A lysine on one of the target's helices is met by both chains of an antibody at once: each offers it a backbone hydrogen bond, and a light-chain phenylalanine lies alongside. The target is a DUF3231 family protein from Priestia, and the binder is an antibody Fv. Every structure and binding effect described here comes from computational prediction, with nothing measured.

Target sequence: MDNQKNRLTSSEITSLWAQYIQDTISFCISKYVLAKVKDSEVYSLFEFTLELAEKHLHVLRDILKLKN

Starting binder: VH: QITLKESGPTLVKPTQTLTLTCTFSGFSSSPHDMGASWIRQPPGKALEWLASISYGNSKKYNPSLKSRLTVTKDTSKNQVVLTMTNMDPVDTATYYCAREIAGTLDYWGQGTLVTVSS VL: DIQMTQSPSSLSTSVGDRVTITCRASQDIMNFLAWYQQKPGKAPKLLIYDGSNLQSGVASRFSGSGSGTDFTFTISSLQPEDVATYFCQQGFLYPLTFGQGTKLEIK

The two are predicted to dock like this:
Amino acid sequence: MDNQKNRLTSSEITSLWAQYIQDTISFCISKYVLAKVKDSEVYSLFEFTLELAEKHLHVLRDILKLKN
Amino acid sequence: QITLKESGPTLVKPTQTLTLTCTFSGFSSSPHDMGASWIRQPPGKALEWLASISYGNSKKYNPSLKSRLTVTKDTSKNQVVLTMTNMDPVDTATYYCAREIAGTLDYWGQGTLVTVSS
Amino acid sequence: DIQMTQSPSSLSTSVGDRVTITCRASQDIMNFLAWYQQKPGKAPKLLIYDGSNLQSGVASRFSGSGSGTDFTFTISSLQPEDVATYFCQQGFLYPLTFGQGTKLEIK
């Protein structure tokens, strides 16, 4: 376990890709909503959602080596 | 229509702290009107993003400058304030505030040139 | 960080010509790219957002296309008032980053 903590199993890689897709969808929806919505409570909700998705994408793109 | 205007000192000595204020006018109560970014541009050079603050008070900073930057807002005054510590001649630039909506900067202030020299 | 590489760095052409400027992102930014015009001594002005959407009040000769990593900005027929520097900017992930700019001049 300890010497293997930086290596991912096939199941873990598959789960990370699923999470990446979900965070990408959430990011896009939140960007759209934030550009259109005027209600401050809805705005604050989607701003939080966008921030969370952004943090996840930042980490996931590193793990999945989507950077150049 | 919303407008933005930067205010603050135009001359700062090395090691001093710069404080710039962005004042929004034409303001509605829309959350969009209080999402702001600070950007700088050294003479003849590219734009560099410094910091953003959202309606919900979420703050983001350029990682290369994070230890030197603080962004705050005062919605009662329609103001966003940038503080940048330990100024150096290389920080000489025109400083802009802009409204940020979903990562896009759709309205910009006119900018203020800040010169850092002895 | 997402690097934005803009080309050409400068361009000199004639009134009425078609102008094309490109911007490449170091990683996929979907369509979250904006184009700005900056005239000497002035603040940048947003022209195009989300890759292809024309900002309100901007002339229709300006357009943008592309997604992912490769984006193109076009002026269909250059006018004298279009002399400026043009910047791309990604708005996908923080830190927000800009291209180095393309200085456009008239021959």

Binder residues carry the prefix HC for the heavy chain or LC for the light chain, and unprefixed residues belong to the target. Numbering runs sequentially along each chain.

That lysine is Lys31. Initially, the light chain covers nearby Phe27 and Cys28 and extends to Arg61, while the heavy chain sits against Tyr43 and hydrogen-bonds to Glu47 and Glu51. Each mutant is compared with the parent sequence, meaning the best design so far.

The HC Lys60Gly mutant is predicted to engage the target less strongly than the parent sequence does. The original lysine, in CDR-H2, only grazes Glu51 and Glu54, and with glycine the model finds no reliable pose. Lost charge attraction or a floppier backbone could be responsible, but neither can be confirmed.

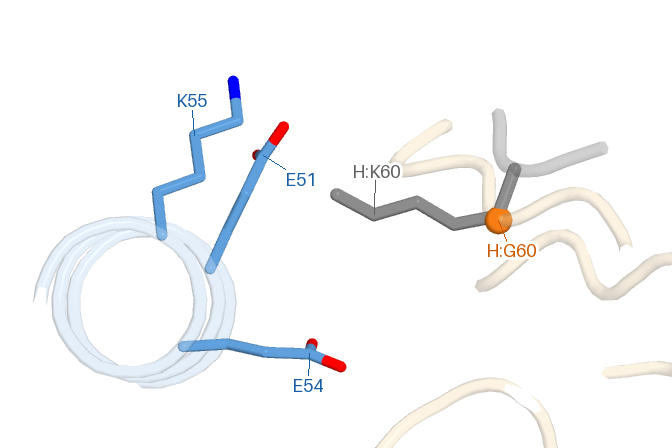
HC Lys60Gly near Glu51, Glu54 and Lys55, with the old side chain in gray, the new residue in orange and target residues in blue. Throughout, dashed lines are the polar contacts of just the one model drawn; the discussion ignores those that don't recur across predictions.

Computationally, the binder carrying LC Asp28Gly binds comparably to the parent sequence. This CDR-L1 position hydrogen-bonds to Arg61 through its backbone, which glycine can do too. The acidic side chain appears to add little, even near an arginine. With no gain, the aspartate stays.

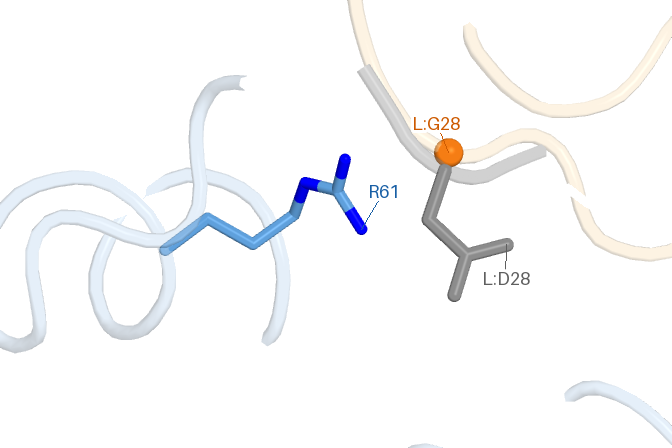
LC Asp28Gly beside the target's Arg61.

For HC Lys60Tyr, the model expects binding to rise. Where lysine only brushes the target, tyrosine rests against Glu51, plausibly because a ring offers a broader, firmer surface. Elsewhere, HC Ser54 gains a hydrogen bond to Glu51 and LC Gln27 meets Lys67, while HC Tyr55 leaves Ser40. The mutation joins the parent sequence.

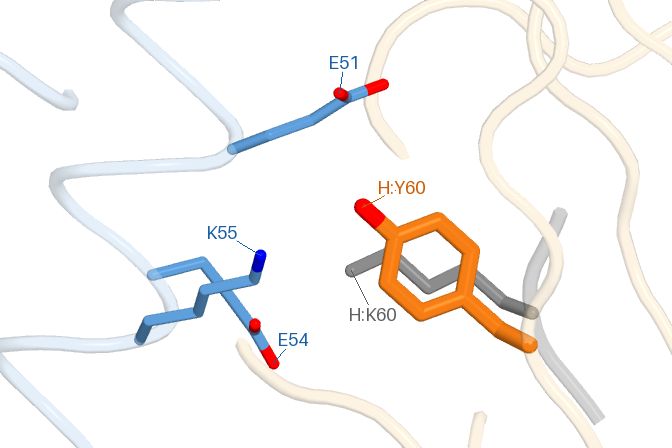
HC Lys60Tyr with Glu51, Glu54 and Lys55.

HC Ser58Pro alters the same CDR-H2 loop, and the predicted grip loosens. Serine hydrogen-bonds to Glu51, whereas proline, with no donor to offer, can only lean against it. The bond from HC Ser54 to Glu51 disappears too, suggesting that this carboxylate is better served by polar partners.

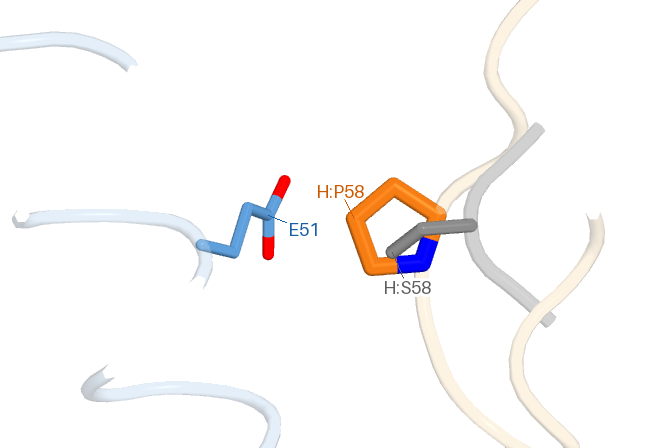
HC Ser58Pro next to Glu51.

LC Met30Leu, in CDR-L1, has a favorable predicted effect on binding. Methionine lies against Thr24 and Cys28, and the shorter leucine hardly reaches either, so the contacts do not explain the gain. Leucine's lower flexibility may play a part. It is carried forward alongside HC Tyr60.

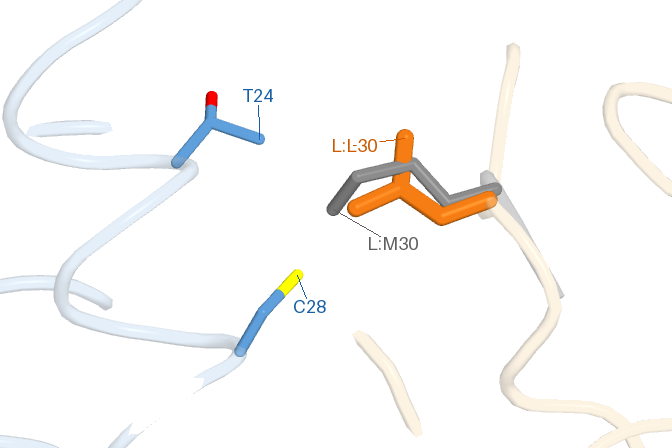
LC Met30Leu facing Thr24 and Cys28.

The HC Ala102Leu mutant engages the target far less strongly in the model than the parent sequence does. This CDR-H3 alanine touches Lys31 and bonds to it through the backbone. Leucine keeps both interactions and adds Leu34 and Ala35, while LC Gln27 gains a hydrogen bond to Arg61 and HC Ser54 loses its bond to Glu51. The added contact may reflect crowding in a space suited to a methyl group.

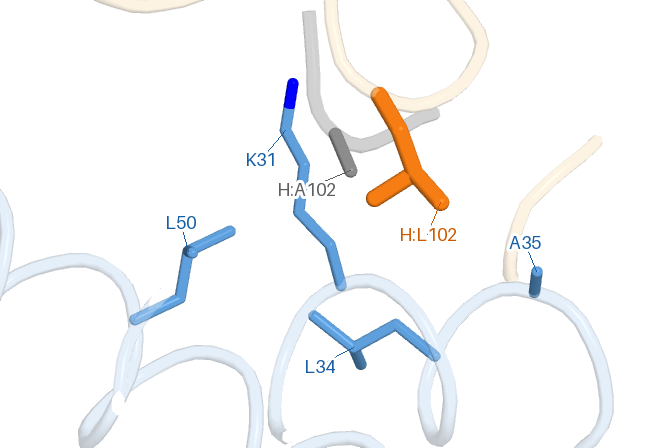
HC Ala102Leu among Lys31, Leu34, Ala35 and Leu50.

With LC Phe32Tyr, computed binding is about the same as for the parent sequence. Either ring at this CDR-L1 position covers Phe27, Cys28 and Lys31. The ring seems to do the work, with the added hydroxyl making little difference, and phenylalanine is retained.

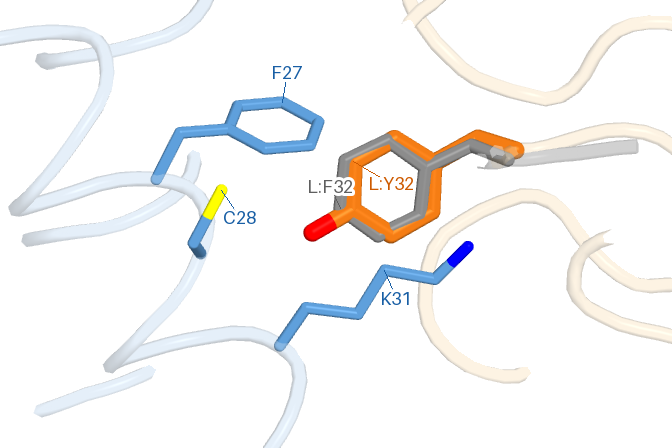
LC Phe32Tyr against Phe27, Cys28 and Lys31.

For HC Tyr55Arg, binding is expected to fall sharply. The CDR-H2 tyrosine lies against Tyr43 and makes a backbone hydrogen bond to Glu47. Arginine still touches Tyr43 but bonds to the backbone of Val37 instead, and HC Ser54 loses hold of Glu47 and Glu51. New contacts from HC Tyr60, HC Ile101 and LC Gln27 do not compensate. The ring may help seat the loop along the glutamates.

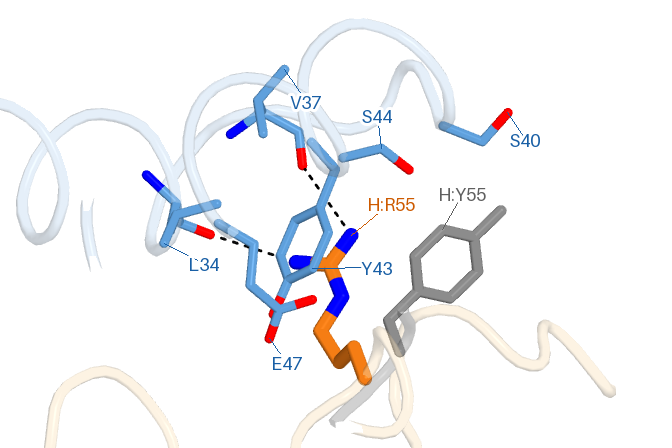
HC Tyr55Arg with target residues including Val37, Tyr43 and Glu47.

LC Leu93Met changes CDR-L3, and the modelled hold on the target weakens. Leucine contacts Glu54 and His58, while methionine keeps His58 and trades Glu54 for Leu57. At Glu51, a hydrogen bond from HC Tyr60 replaces the one from HC Ser54. Both side chains are hydrophobic, so shape is the likelier cause.

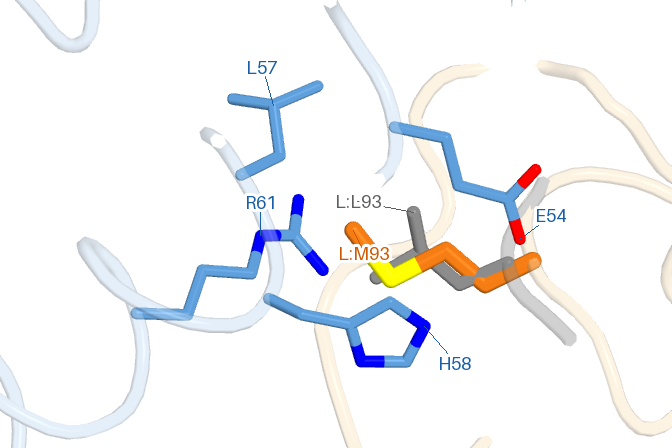
LC Leu93Met near Glu54, Leu57, His58 and Arg61.

The predicted effect of LC Leu93Ile is strongly unfavorable for binding. Isoleucine contacts Phe27 in place of Glu54 and His58. Contacts appear elsewhere, including a hydrogen bond from LC Asn31 to the target's Tyr32, but LC Gln27 loses Lys67, LC Asp28 loses Arg61 and HC Ser54 loses Glu51. Simply moving the branch point nearer the backbone seems enough to disturb the wider interface.

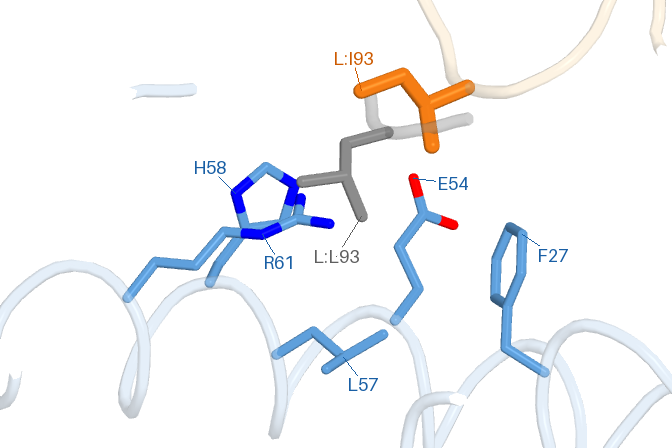
LC Leu93Ile with Phe27, Glu54, Leu57, His58 and Arg61.

The HC Pro31Val mutant is predicted to bind less strongly than the parent sequence. Proline, in CDR-H1, nestles against Lys38 and Tyr43, whereas valine makes no consistent contact with the target. The two are similar in size, so proline's constraint on the backbone may be what keeps this part of the loop in reach.

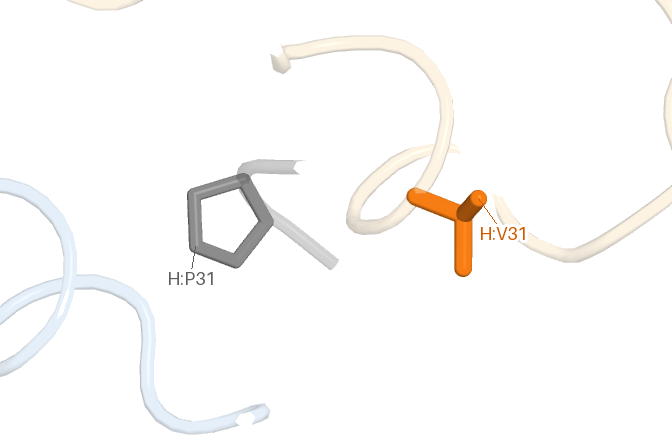
HC Pro31Val, with the old binder overlaid on the new pose and no target residue near enough to draw.

Computationally, HC Tyr60His binds unfavorably compared with the parent sequence. Histidine replaces tyrosine's packing against Glu51 with a hydrogen bond. LC Tyr94 gains contact with Glu54, but HC Ser54 loses both Glu47 and Glu51. Taken with the lysine and glycine results, this suggests that the position benefits from tyrosine's broad surface.

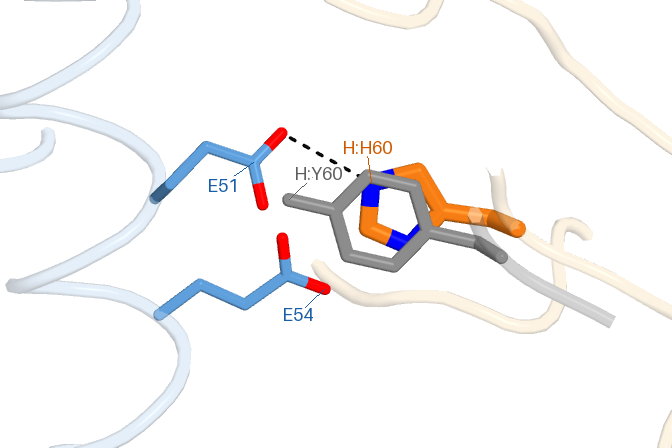
HC Tyr60His beside Glu51 and Glu54.

For HC Tyr55Leu, the model expects a steep drop in binding. Leucine touches Tyr43 and Lys38 but lacks tyrosine's backbone bond to Glu47, and the binder shifts on the target. HC Ser54 and HC Gly56 lose their glutamate contacts as HC Ser58 and HC Tyr60 form new ones. Since arginine and leucine both reach Tyr43, the aromatic shape probably matters more than that contact alone.

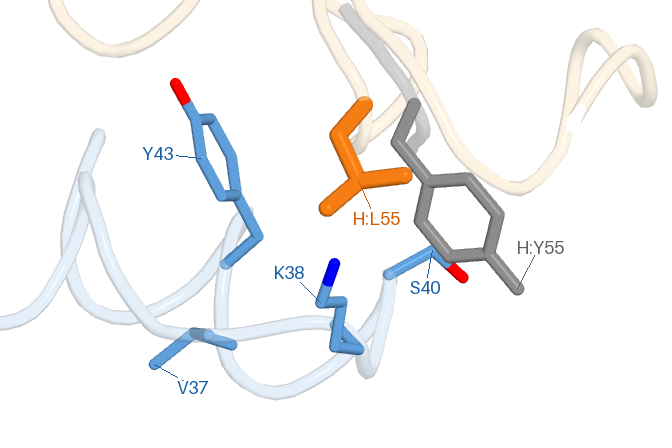
HC Tyr55Leu near Val37, Lys38, Ser40 and Tyr43, with the old binder overlaid on the new pose.

HC Gly103Tyr puts a ring into CDR-H3, and the predicted grip tightens. Glycine has no lasting contact here, while tyrosine reaches Phe27, Leu50 and Glu54, apparently filling unused space over a partly hydrophobic surface. HC Ala102 also gains contact with Leu34, and hydrogen bonds form from HC Tyr60 to Glu51 and from LC Gln27 to Arg61. This mutant becomes the parent sequence.

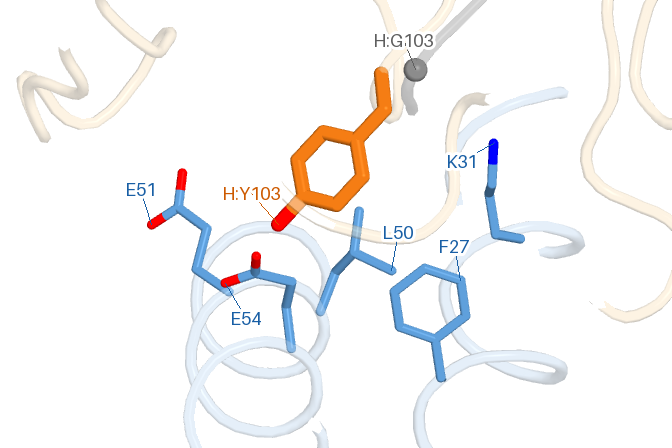
HC Gly103Tyr among Phe27, Lys31, Leu50, Glu51 and Glu54.

LC Phe32Tyr, tried on this updated parent sequence, is roughly neutral for predicted binding. Both rings again lie over Phe27, Cys28 and Lys31. Having HC Tyr103 on Phe27 as well seems to create no use for the hydroxyl, and phenylalanine stays.

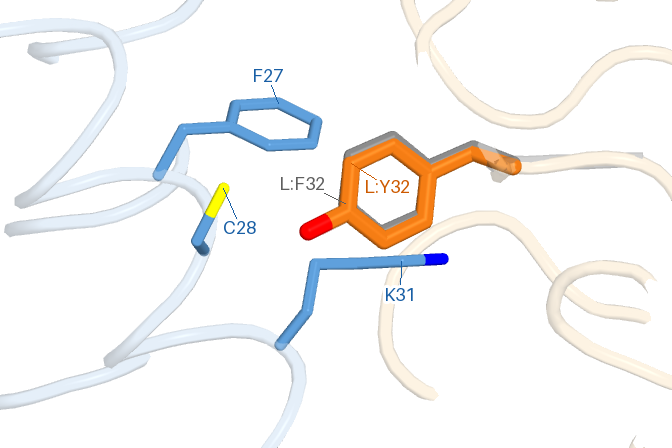
LC Phe32Tyr shown with Phe27, Cys28 and Lys31.

The LC Phe92Lys mutant is modelled as engaging the target far more weakly than the parent sequence. This CDR-L3 phenylalanine spans Phe27, Leu57 and Arg61, of which lysine keeps only Phe27. LC Asp28 also loses its backbone bond to Arg61, and HC Ser54 its contact with Glu47. Giving up hydrophobic surface and placing a positive charge near Arg61 are both likely costs.

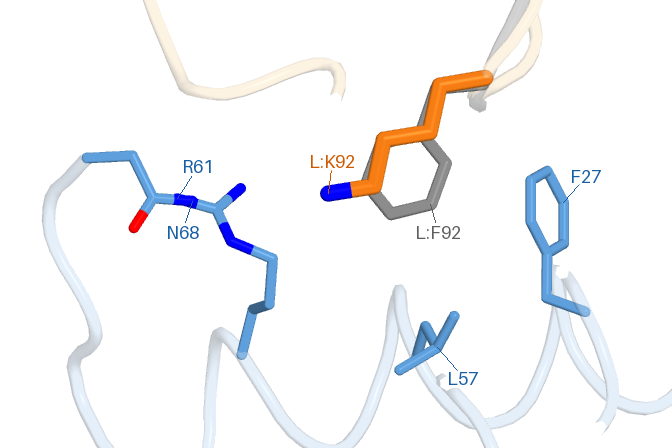
LC Phe92Lys with Phe27, Leu57, Arg61 and Asn68.

In the computation, the binder carrying LC Asp50Gln binds much less favorably than the parent sequence. The CDR-L2 aspartate forms a salt bridge with Lys31, which neutral glutamine only skims. With no other contact changing, the lost charge pair is the most direct explanation.

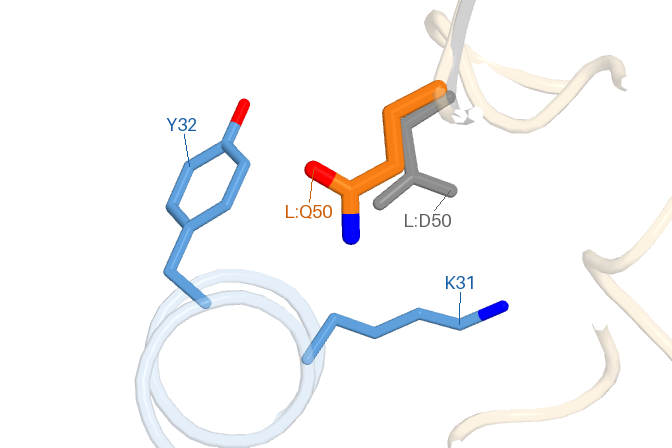
LC Asp50Gln beside the target's Lys31 and Tyr32.

For HC Ala102Gln, binding is expected to fall. Glutamine still touches Lys31 and Leu34, reaches Leu50 and hydrogen-bonds to Tyr43, but it gives up alanine's backbone bond to Lys31. LC Gly91 loses its own backbone bond to that lysine, and LC Phe92 slips off Arg61. As with leucine, a larger side chain here seems to buy new contacts at the expense of better ones.

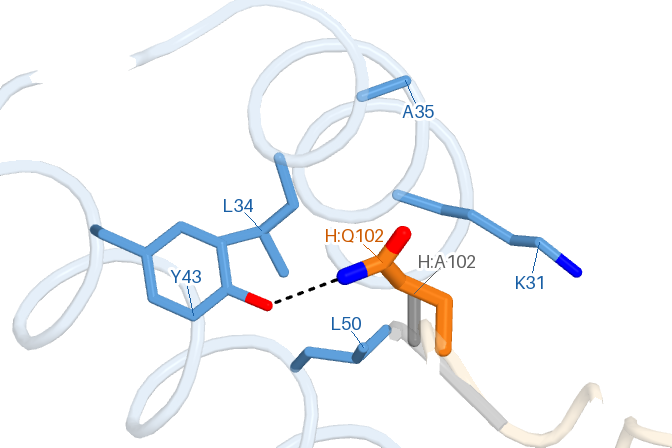
HC Ala102Gln among Lys31, Leu34, Ala35, Tyr43 and Leu50.

The best design overall combines HC Lys60Tyr, HC Gly103Tyr and LC Met30Leu. It is predicted to bind far better than the starting binder, and its interface is modelled with confidence.

Final binder: VH: QITLKESGPTLVKPTQTLTLTCTFSGFSSSPHDMGASWIRQPPGKALEWLASISYGNSKYYNPSLKSRLTVTKDTSKNQVVLTMTNMDPVDTATYYCAREIAYTLDYWGQGTLVTVSS VL: DIQMTQSPSSLSTSVGDRVTITCRASQDILNFLAWYQQKPGKAPKLLIYDGSNLQSGVASRFSGSGSGTDFTFTISSLQPEDVATYFCQQGFLYPLTFGQGTKLEIK

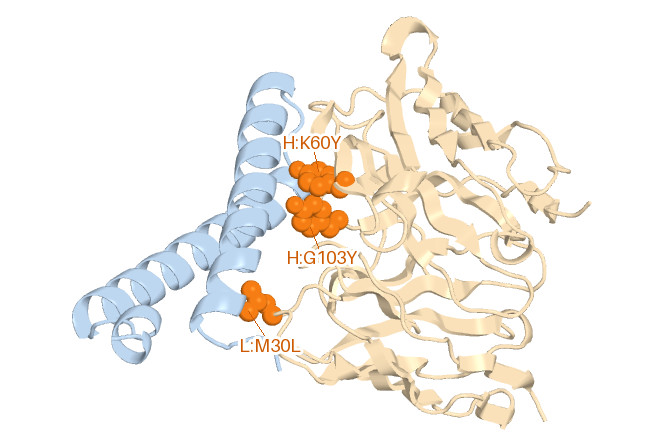
The final complex, with the target in pale blue, the binder in pale orange and the side chains that differ from the start as orange spheres.

The predictions favor a binder that surrounds Lys31 closely. That means a negative charge at LC 50, backbone hydrogen bonds from HC Ala102 and LC Gly91, and a ring at LC 32, where phenylalanine and tyrosine serve about equally. In CDR-H3, neighboring positions have opposite preferences: HC 102 does best as a small alanine, while HC 103 benefits from a tyrosine reaching Phe27, Leu50 and Glu54.

Along Tyr43, Glu47 and Glu51, the model prefers tyrosines at HC 55 and HC 60, with the serines at HC 54 and HC 58 hydrogen-bonding to Glu51, and it favors proline at HC 31 near Lys38. On the light chain it favors phenylalanine at LC 92 across Phe27, Leu57 and Arg61, and leucine at LC 93 against Glu54 and His58. Leucine is also preferred at LC 30, for reasons the contacts leave open.

The predictions argue against neutralizing LC Asp50, enlarging HC Ala102, putting proline at HC 58, or replacing the rings at HC 55 and LC 92 with nonaromatic side chains. Even close relatives of leucine fare poorly at LC 93. On this target, a new contact is worth weighing against whatever it displaces around Lys31, Arg61 and the glutamates.